# Nanobody variants against a bacterial SocA-like Panacea domain protein

The target is an antitoxin SocA-like Panacea domain-containing protein from bacteria, possibly a single domain of it: MYTAVDLSKYIVNKCVADGHPISNLQLQKILYYIQVEFLKQGKTAFTDQIEAWQFGPVVPNAYYYFCGFGAMRITEQYDGAAQPLAEDIDSIDNIVQEKSTMNPWQVVADTHRPGGAWESIYRDGEGNHQVIPLAVMRKLG

The starting binder is a 115-residue nanobody: EVQLVESGGGLVQTGDSLRLSCAASGSIDSYDQMAWFRQAPGKQRELVARVIYGGRTEYADFAKVRFTISRDTAKQTVYLQMSSLRPEDTAVYYCAVLDDFANYWGQGTQVTVSS

This is the structural model for those sequences.
């Protein structure tokens, strides 16, 4: 179990070291997919809430930590990053590598899929900023 | 285009109150959130409080009891009422309007709390 901010520092640091820094938008989608993957394994990556925003799921605690970059790529490296457990590291790293190298708009579109967790909460804006419950992510994510 | 102007900062004593104001000079109705951030010397900018779609407010832990964010939609103004100020509240306070992409920031207003 990690905090979303500490996991975000790990993700950001890895992307910078790999030569592919990511934006805050991309970071939020990566956090979402990590949580969905952990739910498939019967556990959670973090307890921070995930909300349905216009361009997909967002973890507000992580979003506000990095929002000083605006839409720009996060190029800073951070102390105090999470140290993923041996049992978790492959799941986390595979998602980071896959999602960080995709077109960000394709990642957003994937989170918007009909019948998915985000759409069921967002409902064309009626659910903007509402929490996406873990049960909904487990079932529909 | 949105331009934001903060005001109301200044030098105050421990225990005092201040109200910060942020006036917007363009339409803010299309943005999901208005927020106050602060940045103390040598520290990272941090969220103080936000008001979001539908009027819901959220606060950082240090602000929950002592600070209140509010919005006057007729004046396109957001406020931060700060009470029981402490020296650790000394910072530049920034107003922002936010969505998934676009961020508009004010220039900031200095708040200094002397012991």
């Amino acid at each position: 179990m990690y905090t979303a901010v500490d996991l975000s520092k790990y993700i950001v640091n890895k992307c910078v070291a790999d030569g592919h820094p990511i934006s805050n938008l991309q970071l939020q989608k990566i956090l979402y997919y990590i949580q969905v993957e952990f739910l498939k394994q019967g556990k959670t990556a973090f307890t921070d809430q995930i909300e349905a925003w216009q361009f997909g799921p967002v973890v507000p605690n992580a979003y506000y930590y990095f929002c000083g970059f605006g839409a720009m790529r996060i190029t800073e490296q951070y102390d105090g990053a999470a140290q993923p457990l041996a049992e978790d590291i492959d799941s986390i790293d595979n998602i980071v590598q896959e999602k960080s190298t995709m077109n960000p708009w394709q990642v957003v579109a994937d989170t918007h899929r009909p019948g998915g967790a985000w759409e069921s909460i967002y409902r064309d804006g009626e659910g903007n900023h509402q929490v996406i419950p873990l049960a909904v992510m487990r079932k529909l994510g | 285009e949105v331009q934001l102007v903060e005001s109301g900062g200044g030098l105050v004593q421990t225990g005092d109150s201040l109200r910060l104001s942020c006036a917007a000079s363009g339409s803010i109705d299309s943005y999901d959130q208005m927020a106050w951030f602060r940045q103390a010397p040598g520290k990272q900018r941090e969220l103080v409080a936000r008001v979001i779609y539908g009027g819901r407010t959220e606060y950082a832990d240090f602000a929950k009891v002592r600070f209140t964010i509010s919005r006057d939609t007729a004046k396109q103004t957001v406020y931060l009422q700060m009470s029981s100020l402490r020296p650790e509240d000394t910072a530049v306070y920034y107003c922002a309007v936010l969505d998934d992409f676009a961020n508009y920031w004010g220039q900031g207003t200095q708040v200094t709390v002397s012991s």

Numbering is sequential along each chain, not by an antibody scheme. The site combines a helical patch around target Y63, Y64 and C67 with loops carrying E51, W53, F55, N128 and H129. The nanobody's framework lies against the helix, CDR1 and CDR2 reach toward Y64 and H129, and CDR3 approaches W53 and F55.

All structures and outcomes here come from a structural model, so they are likely but remain unverified by experiment.

## 1. D100E/F101I/N103G

In CDR3, D100 rests against target W53 and F55 and hydrogen-bonds to the F55 backbone. F101 contacts target L25, F55 and W105, while N103 only grazes Y63, C67 and G70.

This variant is predicted to bind better and becomes the best design so far. E100 keeps the aspartate's contacts, adds target L25 and V58, and forms a salt bridge with K29. I101 still meets target F55 and W105, and G103 makes no lasting contact. Glutamate's extra reach is a plausible explanation, but the three replacements arrive together and none can take the credit alone.

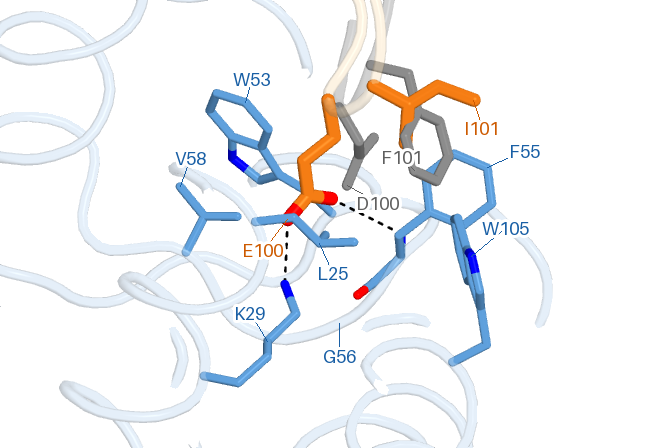
D100E/F101I beside target L25, K29, W53, F55, V58 and W105, with old side chains in gray, new ones in orange and target residues in blue. Only one of the repeated predictions is pictured each time, with dashes for its possible hydrogen bonds; the text goes by what most predictions agree on, which may be fewer bonds.

## 2. I101L

Binder I101 sits against target F55 and W105. Moving its branch point to make leucine is predicted to be tolerated, with no clear gain, so isoleucine stays. Leucine touches the same residues, which suggests that this aromatic surface hardly distinguishes the two isomers.

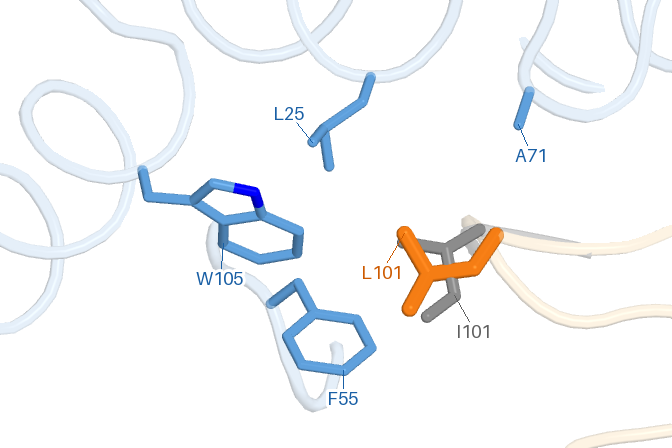
I101L with target L25, F55, A71 and W105.

## 3. R56Y

R56, in CDR2, hydrogen-bonds to the backbone of target H129. With tyrosine here, the modelled interaction gets weaker and the variant is dropped. Y56 finds no stable partner. Arginine's long, flexible chain probably delivers a donor to a backbone carbonyl that the stiffer ring cannot reach.

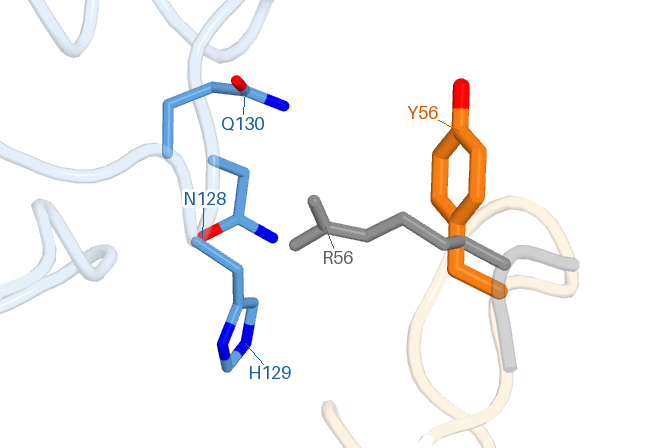
R56Y with target N128, H129 and Q130.

## 4. R56L/L98S/D99V

Besides R56 and its bond to target H129, this changes two CDR3 residues: L98, which brushes target Y63 and Y64, and D99, whose backbone hydrogen-bonds to Y63.

The combination is predicted to be severely damaging and is discarded. The model cannot place the binder reliably, so there are no new contacts to read. Leucine cannot supply the arginine's hydrogen bond, but either CDR3 replacement could also be responsible.

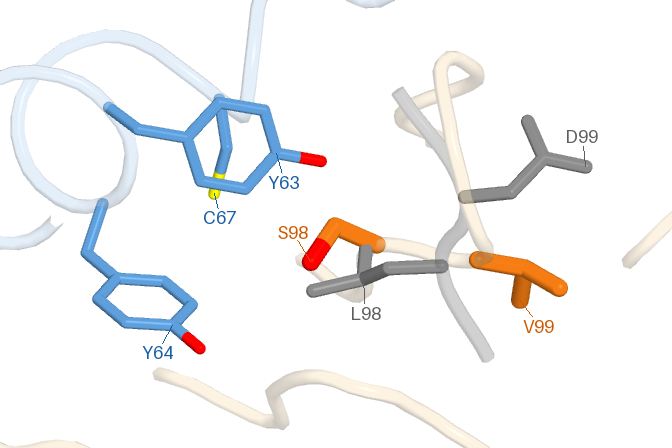
L98S/D99V with target Y63, Y64 and C67.

## 5. L98F

Binder L98 makes only light contact with target Y63 and Y64. The phenylalanine variant is predicted to bind much worse, so leucine remains.

F98 reaches target G70, but the whole binder shifts, and its D32 loses the hydrogen bonds to target N128 and H129. The ring seems too bulky to fit without moving the nanobody. A lightly touching side chain does not necessarily have room to grow.

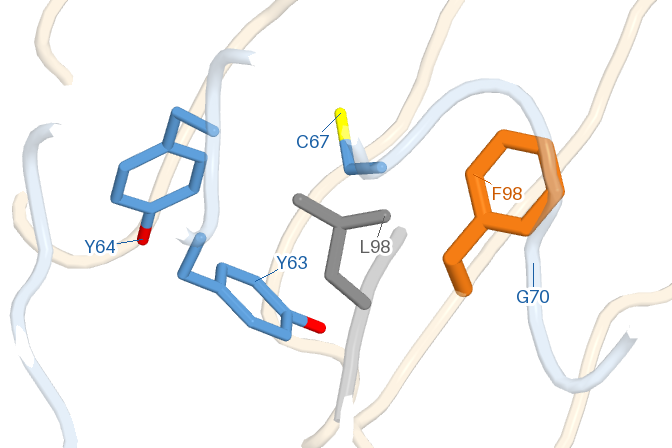
L98F with target Y63, Y64, C67 and G70.

## 6. Y31F

Y31, in CDR1, has no persistent contact with the target. Removing its hydroxyl leaves the modelled interaction about the same, and the replacement is not kept. F31 also stays clear of the target. A backbone hydrogen bond appears between binder I101 and target A71, without an evident benefit.

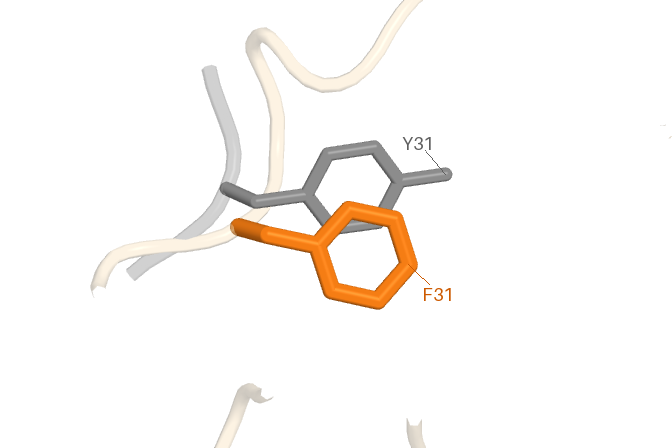
Y31F, with no target residue near enough to be drawn.

## 7. E100R

Binder E100 lies against target L25, W53, F55 and V58, bonds to the F55 backbone and pairs with K29. Reversing its charge is predicted to be very damaging, and glutamate stays.

No dependable binding arrangement emerges. Arginine would put a larger, positive side chain near target K29, likely trading attraction for repulsion and crowding.

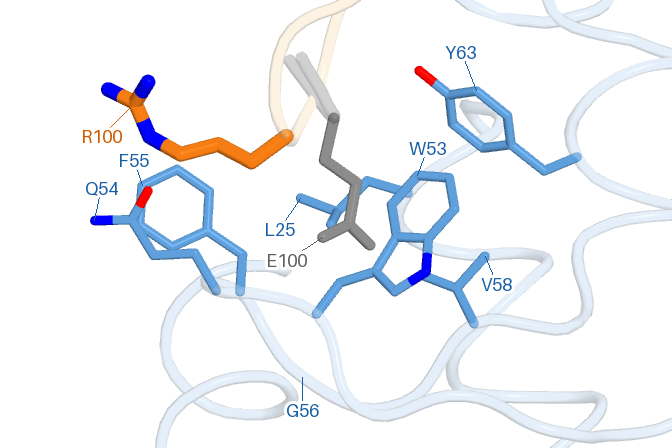
E100R with target L25, W53, F55, V58 and Y63.

## 8. R50K/I52V/E100P

In CDR2, R50 forms a salt bridge with target E51, hydrogen-bonds to Y64 and H129, and leans on Y64. I52 touches target H129, and E100 holds the salt bridge to K29.

Predicted binding is far worse, so all three replacements are rejected. The model settles on no clear complex. Lysine keeps the charge but lacks arginine's broad set of donors, valine is shorter, and proline cannot pair with K29. Their separate effects are unresolved here.

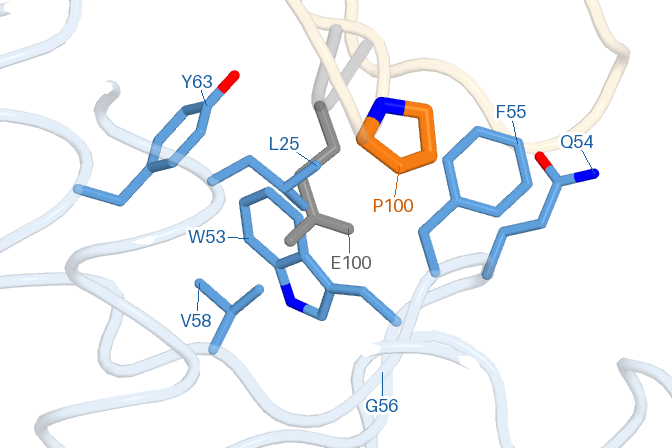
E100P with target L25, W53, F55, V58 and Y63.

## 9. I52V

This time the only change is at binder I52, which rests on target H129. The modelled interaction gets weaker, and isoleucine is retained.

Valine still touches H129, but binder R50 loses its hydrogen bond to that histidine. Isoleucine's extra carbon may help keep the two aligned.

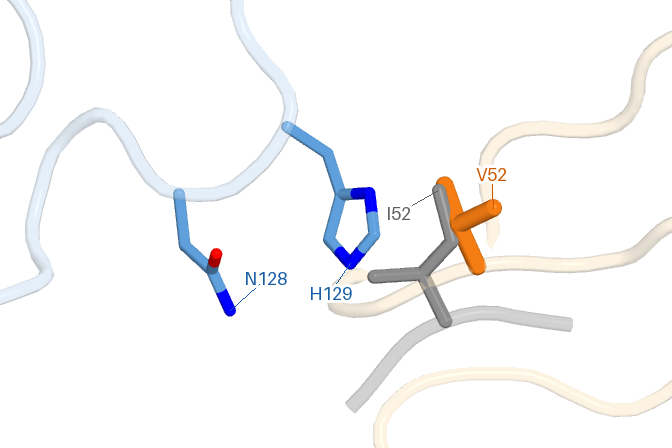
I52V with target N128 and H129.

## 10. D99V

Binder D99 contacts the target through a backbone hydrogen bond to Y63. On its own, valine here is predicted to be highly damaging and is not adopted.

The binder's position becomes uncertain. The contacts do not explain this, since valine has the same backbone groups, though aspartate may support the shape of CDR3. This replacement alone could account for the outcome of variant 4.

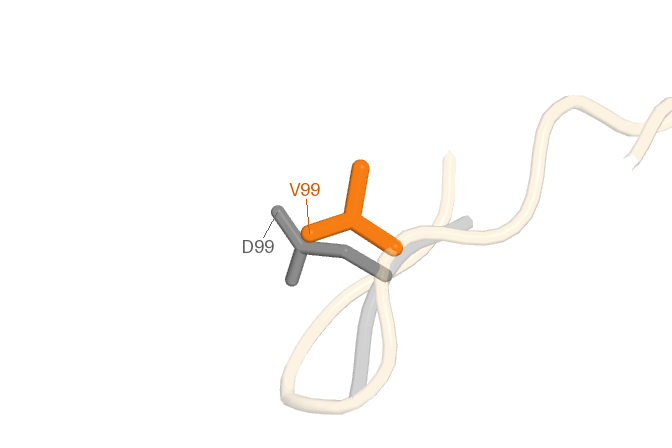
D99V, with no target residue within drawing distance.

## 11. Q33Y

Q33, in CDR1, lies against target Y64 and hydrogen-bonds to it. The tyrosine variant is predicted to bind much worse and is set aside.

The model offers no trustworthy placement for it. A rigid ring probably crowds the space between target W53, Y64 and H129, where a slim amide fits.

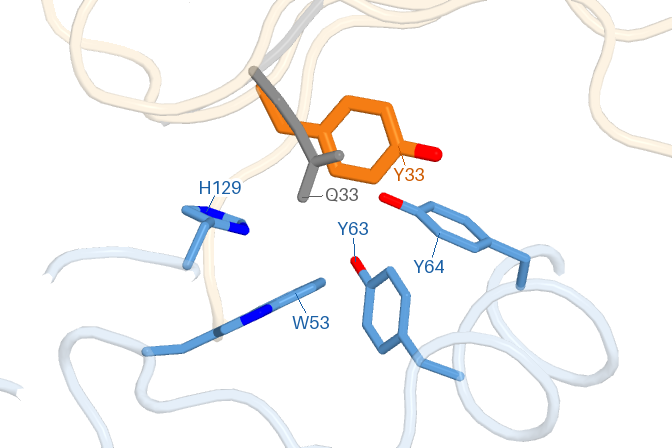
Q33Y, laid onto the earlier design's pose, with target W53, Y63, Y64 and H129.

## 12. D32S/L98I/I101A

Binder D32 hydrogen-bonds to target N128 and H129 and rests against the histidine. L98 skims target Y63 and Y64, and I101 meets target F55 and W105.

Together these replacements make the modelled interaction much weaker, and none is carried forward. S32 loses hold of the target, I98 settles against Y63, and A101 only grazes F55, G70 and A71. Shortening side chains at both the polar loop and the hydrophobic patch is a likely cause, though the blame cannot be divided.

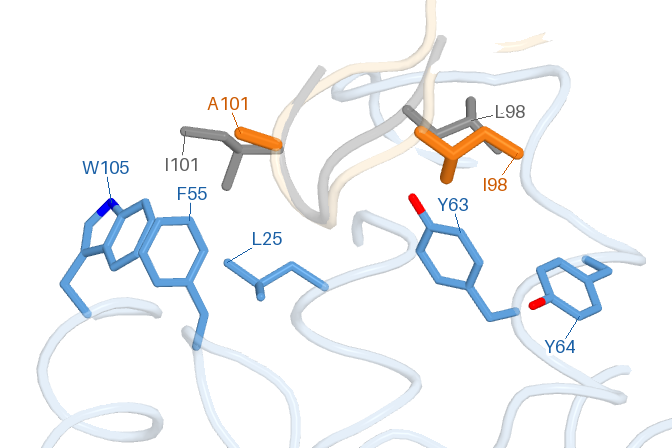
L98I/I101A with target L25, F55, Y63, Y64 and W105.

## 13. R50L/I52S/L98I

Binder R50 links target E51, Y64 and H129, I52 supports H129, and L98 lightly touches Y63 and Y64. The variant is predicted to bind far worse, leaving the best design so far unchanged.

No convincing complex is found. Leucine cannot reproduce the polar bonds of R50, and serine removes most of the nonpolar surface at 52. Both are plausible costs, but neither is isolated.

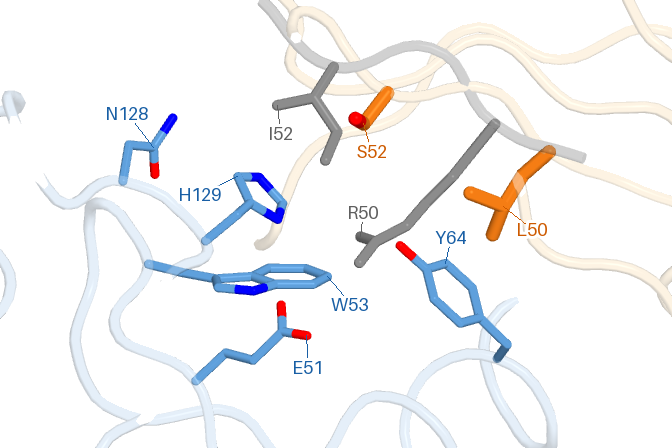
R50L/I52S with target E51, W53, Y64, N128 and H129.

## 14. G103S

Binder G103, in CDR3, has no regular target partner. Serine is predicted to be advantageous, and this variant becomes the best design so far.

S103 hydrogen-bonds to the backbone of target C67. Nearby, binder L98 now rests on target Y64 and C67, and binder W105 reaches G68. A small hydroxyl seems well suited to the end of this helix, where it may draw its neighbours closer.

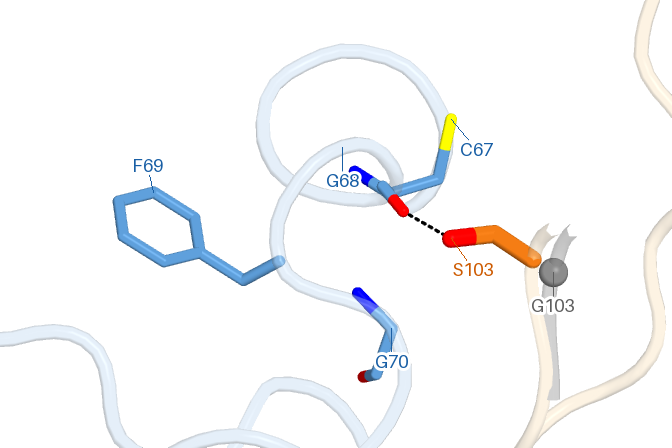
G103S with target C67, G68, F69 and G70.

## 15. I101P

In the design carrying S103, binder I101 contacts target F55 and W105. With proline, the modelled interaction gets stronger, making this the best design so far.

P101 lies against target A71, and their backbones form a hydrogen bond. Binder E100 gains contact with Y63 but loses its bond to the F55 backbone, and D99 loses its bond to Y63. Binder Q33 trades packing against Y64 for W53 and H129. Proline probably holds CDR3 in a shape that repays these losses. The A71 bond alone is unlikely to explain it, since variant 6 has that bond too.

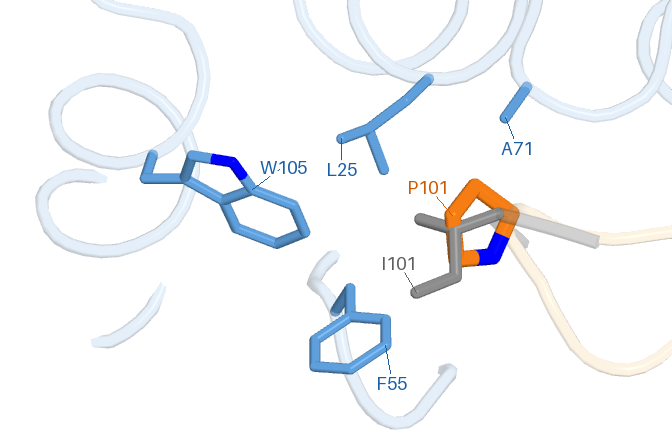
I101P with target L25, F55, A71 and W105.

## 16. R56H

Binder R56 now hydrogen-bonds to the backbone of both target N128 and H129. Histidine is predicted to bind worse, so arginine stays.

Like tyrosine earlier, H56 makes no sustained contact. Both rings can donate a hydrogen bond, which suggests that arginine's reach, and perhaps its charge, is what matters.

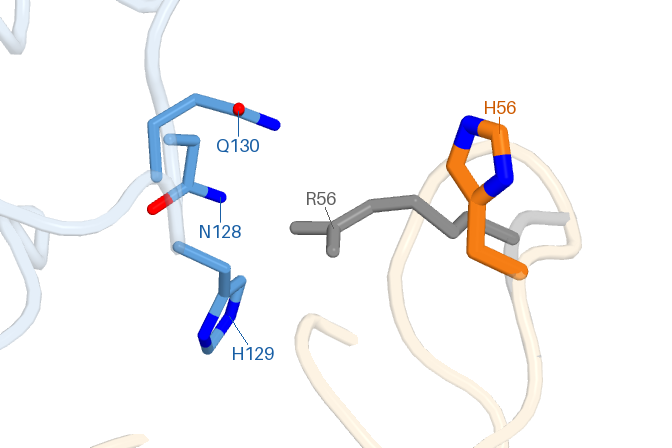
R56H with target N128, H129 and Q130.

## 17. P101A

Binder P101 sits against target A71 and shares a backbone hydrogen bond with it. Alanine is predicted to be strongly damaging, and proline is kept.

A101 touches target F55 instead, and the bonds from binder D99 to Y63 and from E100 to F55 return. The loop appears to relax toward its earlier shape, now with neither proline's constraint nor isoleucine's hydrophobic bulk.

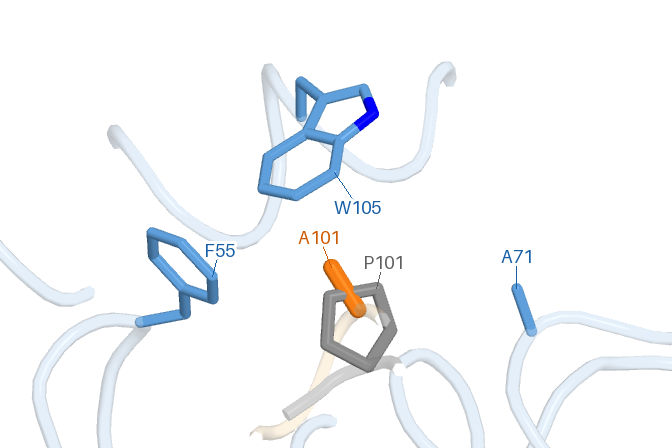
P101A with target F55, A71 and W105.

## The resulting design

The best design overall is variant 15, which differs from the start by D100E/F101P/N103S: EVQLVESGGGLVQTGDSLRLSCAASGSIDSYDQMAWFRQAPGKQRELVARVIYGGRTEYADFAKVRFTISRDTAKQTVYLQMSSLRPEDTAVYYCAVLDEPASYWGQGTQVTVSS

It is predicted to bind far better than the starting nanobody, and the model is confident about its interface.

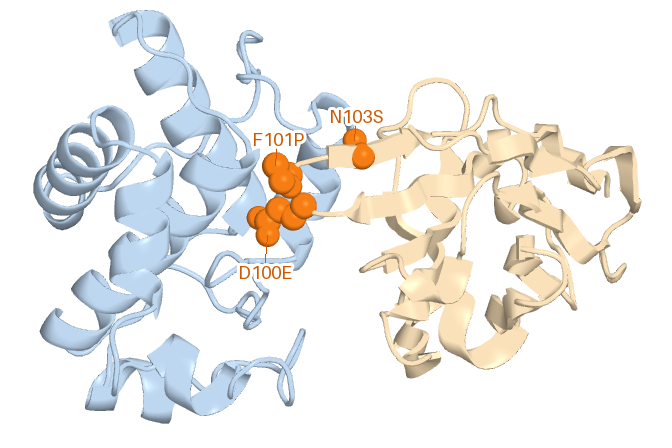
The whole final complex, with the target in pale blue, the binder in pale orange and side chains that differ from the start as orange spheres.

## What this target wants from a binder

The predictions favor keeping the polar contacts around target H129 and Y64. Binder D32 and R56 bond to N128 and H129, Q33 bonds to Y64, and R50 links E51, Y64 and H129, with I52 beside the histidine. The evidence for D32 and R50 comes from contacts and combined replacements only. Framework F37, Q44, L47 and W105 cover the target's Y64 to G68 stretch and were never varied.

In CDR3, the predictions favor leucine at 98, aspartate at 99, a long acidic side chain at 100 facing target K29, proline at 101 against A71, and a small hydrogen-bond donor at 103 for the C67 backbone.

They argue against aromatic rings at binder 33, 56 and 98, valine at 52 or 99, arginine at 100 and alanine at 101. The modelled gains all come from reshaping CDR3 while the CDR1 and CDR2 residues stay as they are.